The target is a lipid/polyisoprenoid-binding YceI-like domain-containing protein from Actinomycetes: MSAVGGGDLGGQQIGCGVYTIDPERSTISFQTRAMFGLMGVRGTFGVGGGKITVADPVEESTAEATVSAEAFSSGNAKRDEHVRSGDYLDAKNHPHFSFVGESFEWSGDHGTLRGQLTVKEVKQPVTLDVTTVSGDEQNLTARATTTIDRFDFGVKTAPGMTGRKLNIVLDIVASR

The starting binder is a nanobody: EVQLVESGGGLVQAGGSLRLSCVASGITVSTAALAWYRQPPGNERDWVATIFGGRIAYADSVKGRFTVSRDNAKNTLYLQMNSLEPEDTATYYCWDYKNYIWGQGTLVTVSS

Backbone model:
């Protein structure tokens, strides 16, 4: 009988509680430019897992997640192997990045989730623009975007040849 | 088939100089996107320098000491290394971005 939950997220009745991120149905896509801006590169990172907490008031909502560096894919097997190597991500020793949300703002049909992203032991503030949220009392989907500058995380290899700023789209599926 | 062959490594005393060569076949050095990397003993491969067109970039650890250049007639990429230090000891590789091809490497040993 209760339709009251974690607030009105995008006009949806989404129940308060903790939703588990589904790594298999969630995607993290990126786009960047390589070769001094002459070549576009697109691909994905893996979703390692996490949770989304929907709260009332909705601004107390948050998320935390891991990102699989080992699942990096750009459509070129040799590039993928190189990016996973110690030259870049060092996925053998740092198989996951982590995100921990700190604050959330919601403006009726979009929101901002601020938090900390850790890449290879370097922690930096990031802002996720939450552009779409839908779901019901048990299911949640969300789209968010951000731009990541790899130099902020000390990944400075081959400037100009490998993309510096990555445009990220997150399509997250979670359930409880 | 693209091939890259490094040469010019050897033993040199600290403060000395050495020039490495990377002779290319199957690509044109003047238009290729190329880099120098090095692998110190027991460590991962480190980026040293990149050249593409008129753009050159260096790792902070080698700026002012190392210079990249090309000889288009010989289809050869060079790395001029000056003021060498023991921490410059490594196997040096040239690398072609487009084809993801490494050379076999040339060893540089810098002694005190």
């Amino acid at each position: 009988m209760s339709a009251v939950g974690g607030g009105d997220l995008g006009g949806q009745q989404i129940g308060c509680g903790v939703y588990t991120i589904d790594p298999e149905r969630s995607t993290i896509s990126f786009q960047t430019r390589a070769m001094f801006g002459l070549m576009g590169v697109r691909g994905t990172f893996g979703v390692g897992g996490g949770k989304i907490t929907v709260a009332d008031p909705v601004e107390e909502s948050t998320a935390e997640a891991t990102v699989s560096a080992e699942a990096f894919s750009s459509g070129n097997a040799k590039r993928d192997e190189h990016v996973r190597s110690g030259d870049y991500l060092d996925a053998k020793n740092h198989p996951h990045f982590s995100f921990v949300g700190e604050s959330f703002e919601w403006s009726g049909d979009h929101g901002t989730l601020r938090g900390q992203l850790t890449v290879k032991e370097v922690k930096q503030p990031v802002t996720l623009d939450v552009t779409t949220v839908s779901g019901d009392e048990q299911n949640l989907t969300a789209r968010a975007t951000t731009t990541i500058d790899r130099f902020d995380f000390g990944v400075k290899t081959a400037p100009g040849m490998t993309g510096r700023k990555l445009n990220i789209v997150l399509d997250i599926v979670a359930s409880r | 088939e693209v091939q890259l062959v490094e040469s010019g490594g050897g033993l040199v005393q600290a403060g000395g100089s050495l020039r490495l060569s990377c002779v290319a076949s199957g690509i044109t050095v003047s238009t290729a996107a190329l880099a120098w990397y090095r692998q110190p003993p027991g460590n991962e491969r480190d980026w040293v320098a990149t050249i593409f067109g008129g753009r050159i970039a260096y790792a902070d650890s080698v700026k002012g000491r190392f210079t990249v250049s090309r000889d288009n007639a010989k289809n050869t990429l060079y790395l001029q290394m000056n003021s060498l230090e023991p921490e410059d000891t490594a196997t040096y590789y040239c690398w072609d971005y487009k084809n993801y091809i490494w050379g076999q490497g040339t060893l540089v040993t810098v002694s005190s």

Numbering runs sequentially along each chain, not by an antibody scheme. Target M35, F36, L38, M39 and M161 form a hydrophobic patch that meets the binder's CDR loops. Helical target residues K78, R79 and H82 lie against CDR3, while target G86, D87 and T157 to P159 meet the framework. All structures and outcomes here are model predictions, so experiments might show something different.

## Design 1: position 97

What does Y to N at position 97, in CDR3, do to the starting binder? It is predicted to impair binding severely. Y97 rests against target M35, M39 and M161, and with asparagine the binder cannot be placed reliably. In this starting context, the ring probably supplies packing that a small amide cannot.

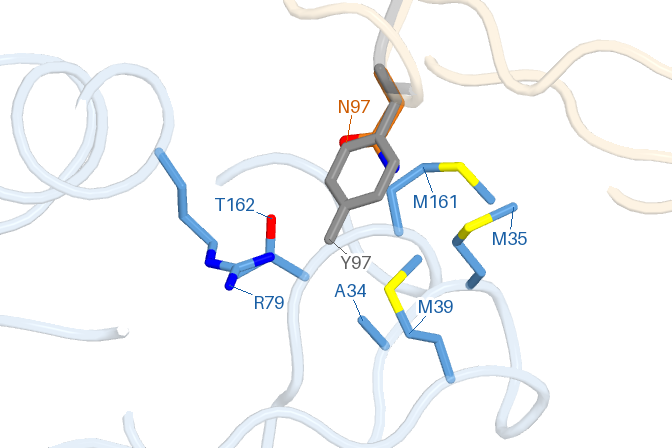
Y to N at position 97, with the old side chain gray, the new one orange and target residues, including M35, M39 and M161, blue. Throughout, dashed lines are the polar contacts of just the one model drawn; the text follows the consensus of the predictions, so the two can differ.

## Design 2: position 34

How does the starting binder take L to T at position 34, in CDR1? The swap is predicted to be damaging. L34 has no steady contact with the target and the variant's pose is uncertain, so contacts do not explain the result.

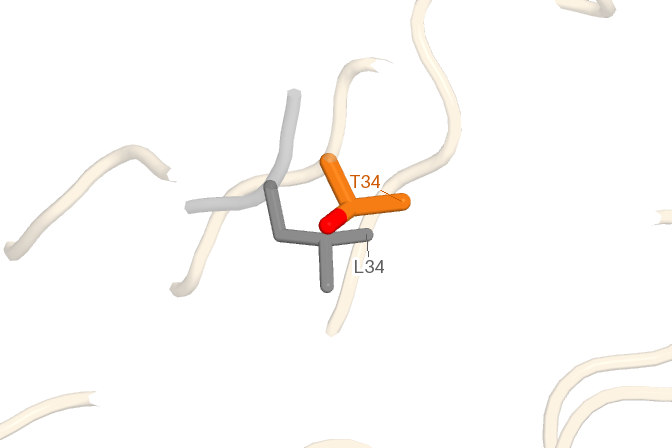
L to T at position 34, with no target residue near enough to draw.

## Design 3: position 100

What follows from Y to R at position 100, in CDR3? This is predicted to be very damaging. Y100 lies against target K78, R79 and H82, whereas the arginine variant finds no dependable pose. Losing the ring may cost packing, and a positive charge probably suits this basic stretch poorly.

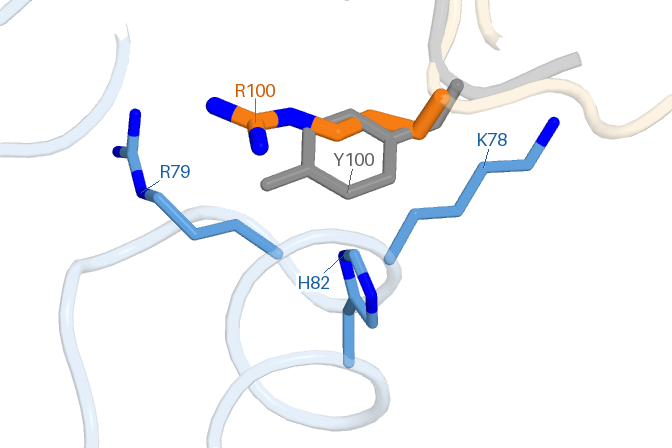
Y to R at position 100, beside target K78, R79 and H82.

## Design 4: position 97

What about Y to F at position 97? Phenylalanine is predicted to impair binding, though less than asparagine does. It retains the ring that meets the target's methionines, yet the pose becomes uncertain, suggesting that the hydroxyl also matters in the starting binder.

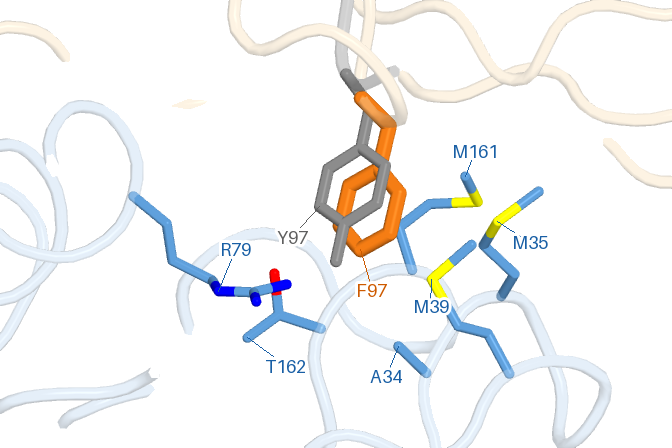
Y to F at position 97, near target M35, M39, R79 and M161.

## Design 5: position 52

How does F to G at position 52, in CDR2, fare? It is predicted to be highly damaging. F52 nestles against target M35, F36 and L38, and without it no convincing complex emerges. Glycine probably leaves that hydrophobic surface uncovered and may loosen the loop.

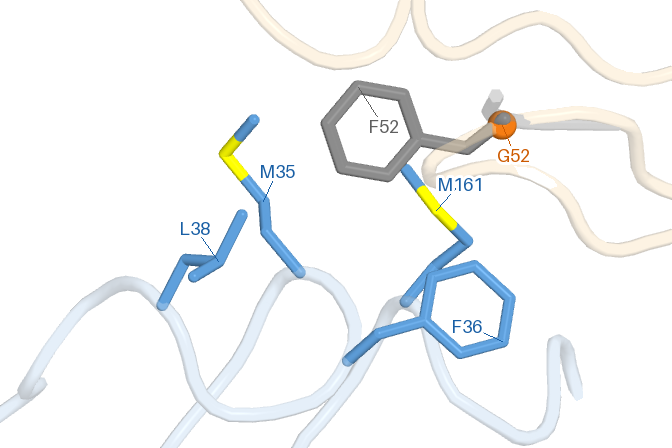
F to G at position 52, overlaid on the earlier design's pose, with target M35, F36, L38 and M161.

## Design 6: position 97

Does Y to M at position 97 suit the site? The swap is predicted to impair binding greatly. Tyrosine's contacts with the target's methionines give way to an unsettled pose, so hydrophobic character alone seems unable to replace the ring here.

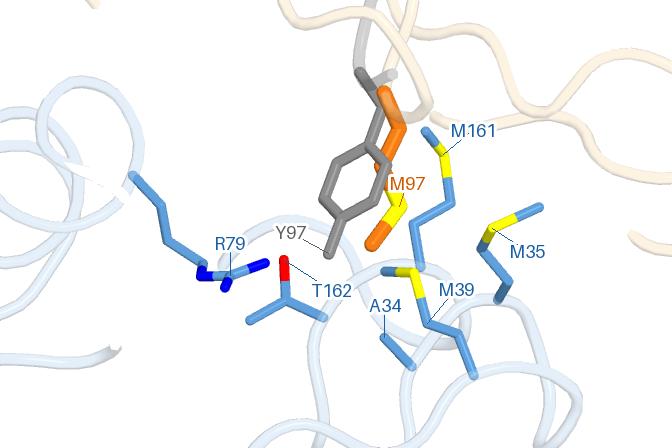
Y to M at position 97, near target M35, M39 and M161.

## Design 7: position 33

What happens with A to P at position 33, in CDR1? Proline is predicted to be damaging. A33 touches target M161, while the variant has no trustworthy placement. Proline restricts the backbone and removes its amide hydrogen, which may distort this part of the binder.

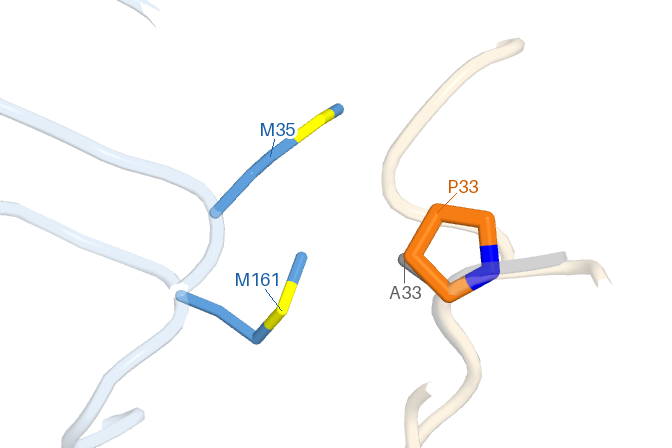
A to P at position 33, beside target M35 and M161.

## Design 8: position 50

What comes of T to D at position 50, in CDR2? It is predicted to improve binding, making this the best design so far. T50 touches target M161, and D50 reaches A158 as well. Elsewhere, binder R45 gains a salt bridge to target D87, while binder E44, Y97 and Y100 lose contact with target G86, M35 and H82, respectively. The benefit may therefore come from a shift in how the whole binder sits.

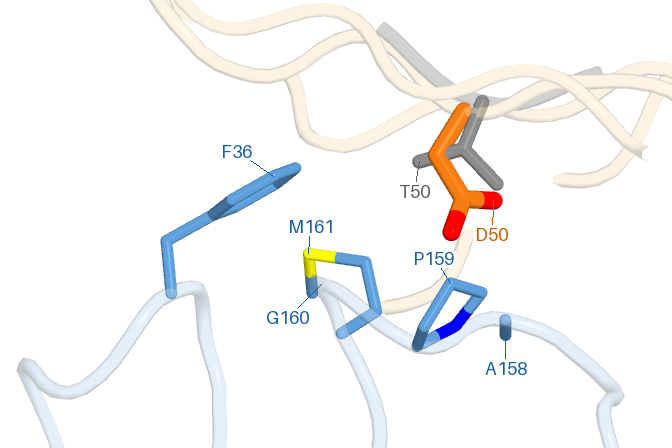
T to D at position 50, with target F36 and A158 to M161.

## Design 9: position 97

With D50 carried forward, how does Y to I at position 97 perform? It is predicted to be strongly damaging. Y97 now leans on target M161, and isoleucine leaves the pose in doubt. Its branched shape may fit this space poorly.

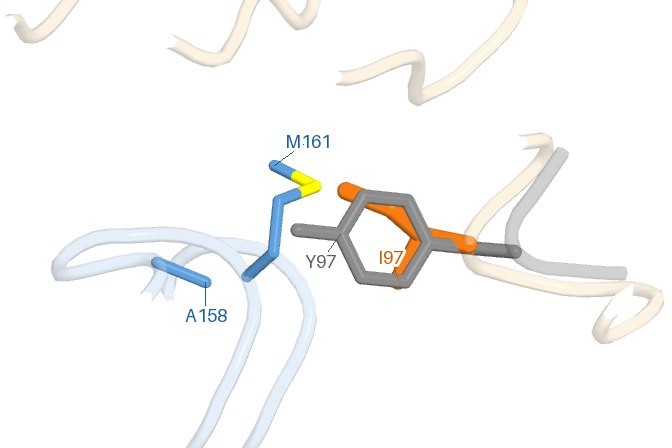
Y to I at position 97, near target A158 and M161.

## Design 10: position 34

What does L to T at position 34 do alongside D50? Here it is predicted to be advantageous, and it joins the best design so far. Neither side chain steadily touches the target, so the effect is presumably indirect. Design 2 gives the opposite result with the same swap, which shows how an outcome can depend on the rest of the binder.

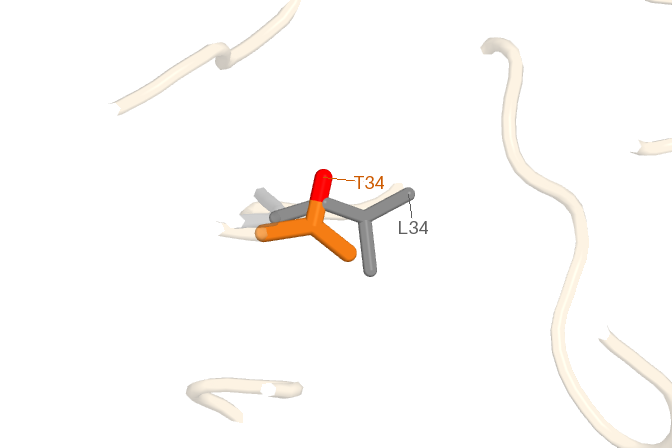
L to T at position 34, with no target residue within drawing range.

## Design 11: position 100

With T34 and D50 in place, what is the effect of Y to V at position 100? Valine is predicted to impair binding sharply. Y100 sits against target K78 and R79, and the variant cannot be positioned with confidence. Valine may be too short to cover those long side chains.

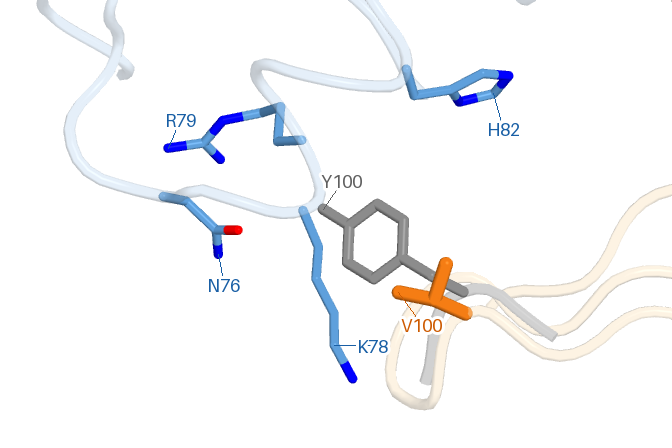
Y to V at position 100, with target N76, K78, R79 and H82.

## Design 12: position 55

How does R to A at position 55, in CDR2, turn out? This swap is predicted to be severely damaging. R55 lies against target F36, and alanine yields no reliable pose. Arginine can offer an aromatic ring both packing and a cation–π attraction, either of which may be missed.

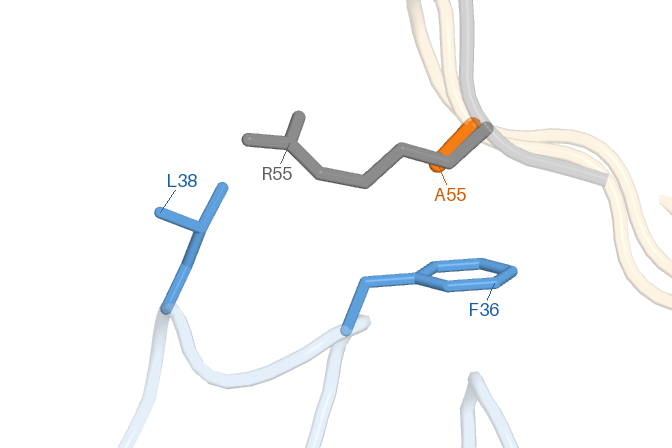
R to A at position 55, beside target F36 and L38.

## Design 13: position 100

And Y to Q at position 100? Glutamine is predicted to impair binding heavily. Tyrosine's packing against target K78 and R79 gives way to an uncertain complex. With charged, hydrophobic and neutral polar replacements all faring badly, this helix seems to prefer a broad aromatic ring.

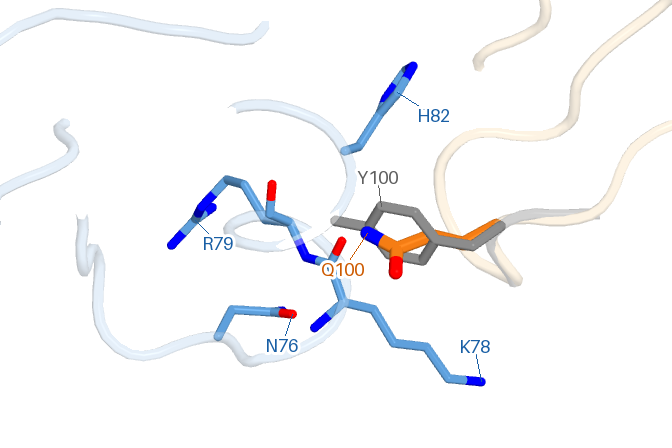
Y to Q at position 100, overlaid on the earlier design's pose, with target N76, K78, R79 and H82.

## Design 14: position 97

What does Y to N at position 97 do in the binder carrying T34 and D50? It is predicted to improve binding greatly, and becomes part of the best design so far. N97 keeps tyrosine's contact with target M161. Binder A33 gains target M35, and binder D50 now touches target G160 and hydrogen-bonds to its backbone, while binder F52 loses target M161.

The smaller side chain may let the binder settle closer around D50. Since this swap is predicted to be very damaging in design 1, its benefit appears to need D50, T34 or both.

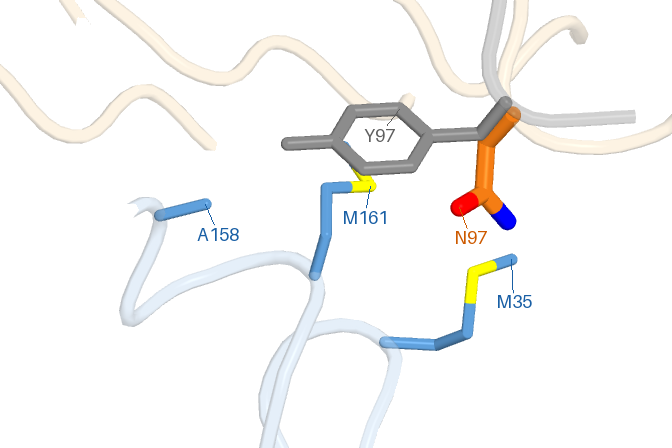
Y to N at position 97, near target M35, A158 and M161.

## Design 15: position 30

Where does S to E at position 30, in CDR1, lead? It is predicted to be tolerated, with essentially no change, and is not carried forward. Neither residue makes steady contact with the target, which probably explains the indifference.

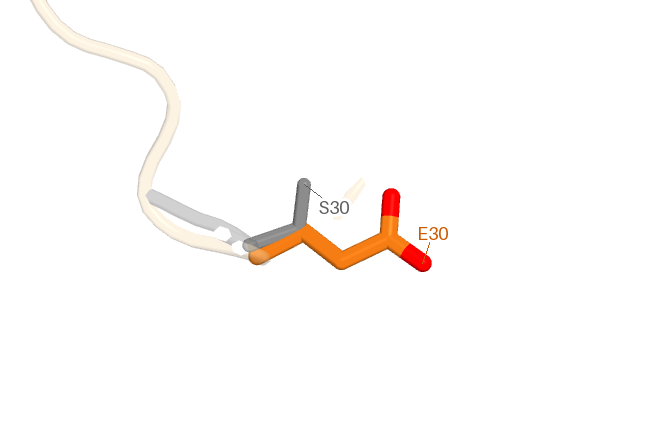
S to E at position 30, with no target residue close enough to show.

## Design 16: position 50

How does the binder respond to D to N at position 50? The swap is predicted to be very damaging, so D50 stays. Aspartate touches target F36, A158, G160 and M161 and hydrogen-bonds to the backbone of the last two. Asparagine still touches A158 and M161 but bonds to the backbone of target P159 instead. Binder A57 also loses target F36, and binder Y100 loses a regained contact with target H82.

A carboxylate accepts hydrogen bonds through both oxygens, which likely suits consecutive backbone NH groups. Asparagine replaces one oxygen with a donor, apparently favoring another arrangement.

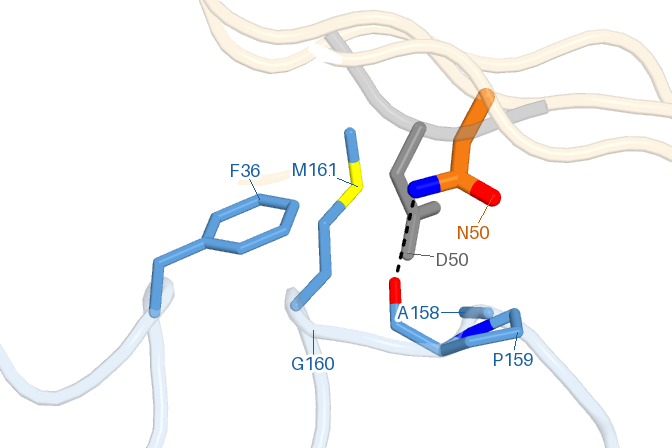
D to N at position 50, with target F36 and A158 to M161.

## What this target wants

The best design overall is design 14, which is predicted to bind far better than the start. It combines L to T at position 34, T to D at position 50 and Y to N at position 97: EVQLVESGGGLVQAGGSLRLSCVASGITVSTAATAWYRQPPGNERDWVADIFGGRIAYADSVKGRFTVSRDNAKNTLYLQMNSLEPEDTATYYCWDNKNYIWGQGTLVTVSS

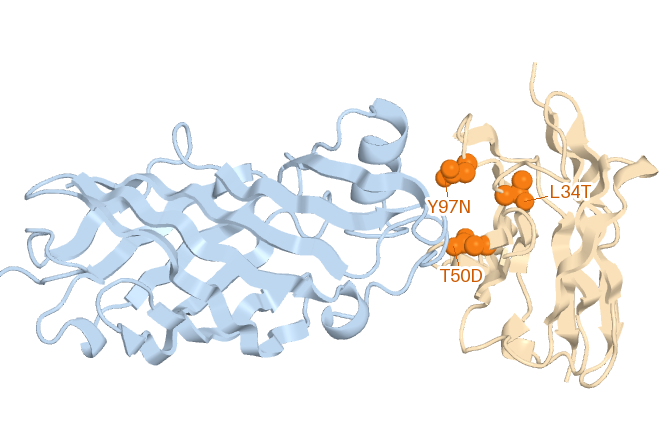
The final complex, with the target pale blue, the binder pale orange and the side chains that differ from the start as orange spheres.

The predictions favor aspartate at binder position 50, hydrogen-bonded to the backbone of target G160 and M161. They also favor keeping large side chains: hydrophobic F52 against target M35, F36 and L38, R55 against target F36, and aromatic Y100 along target K78, R79 and H82. In the modelled framework, Y37 and W47 meet target T157 and R45 pairs with target D87, though no swap tests these positions.

Asparagine at binder position 97 is favored only with D50 and T34 present, and T34 only with D50. In the other contexts tried, tyrosine is the preferred residue at 97. The predictions argue against proline at binder position 33, asparagine at 50, trimming 52 or 55, and giving up the ring at 100.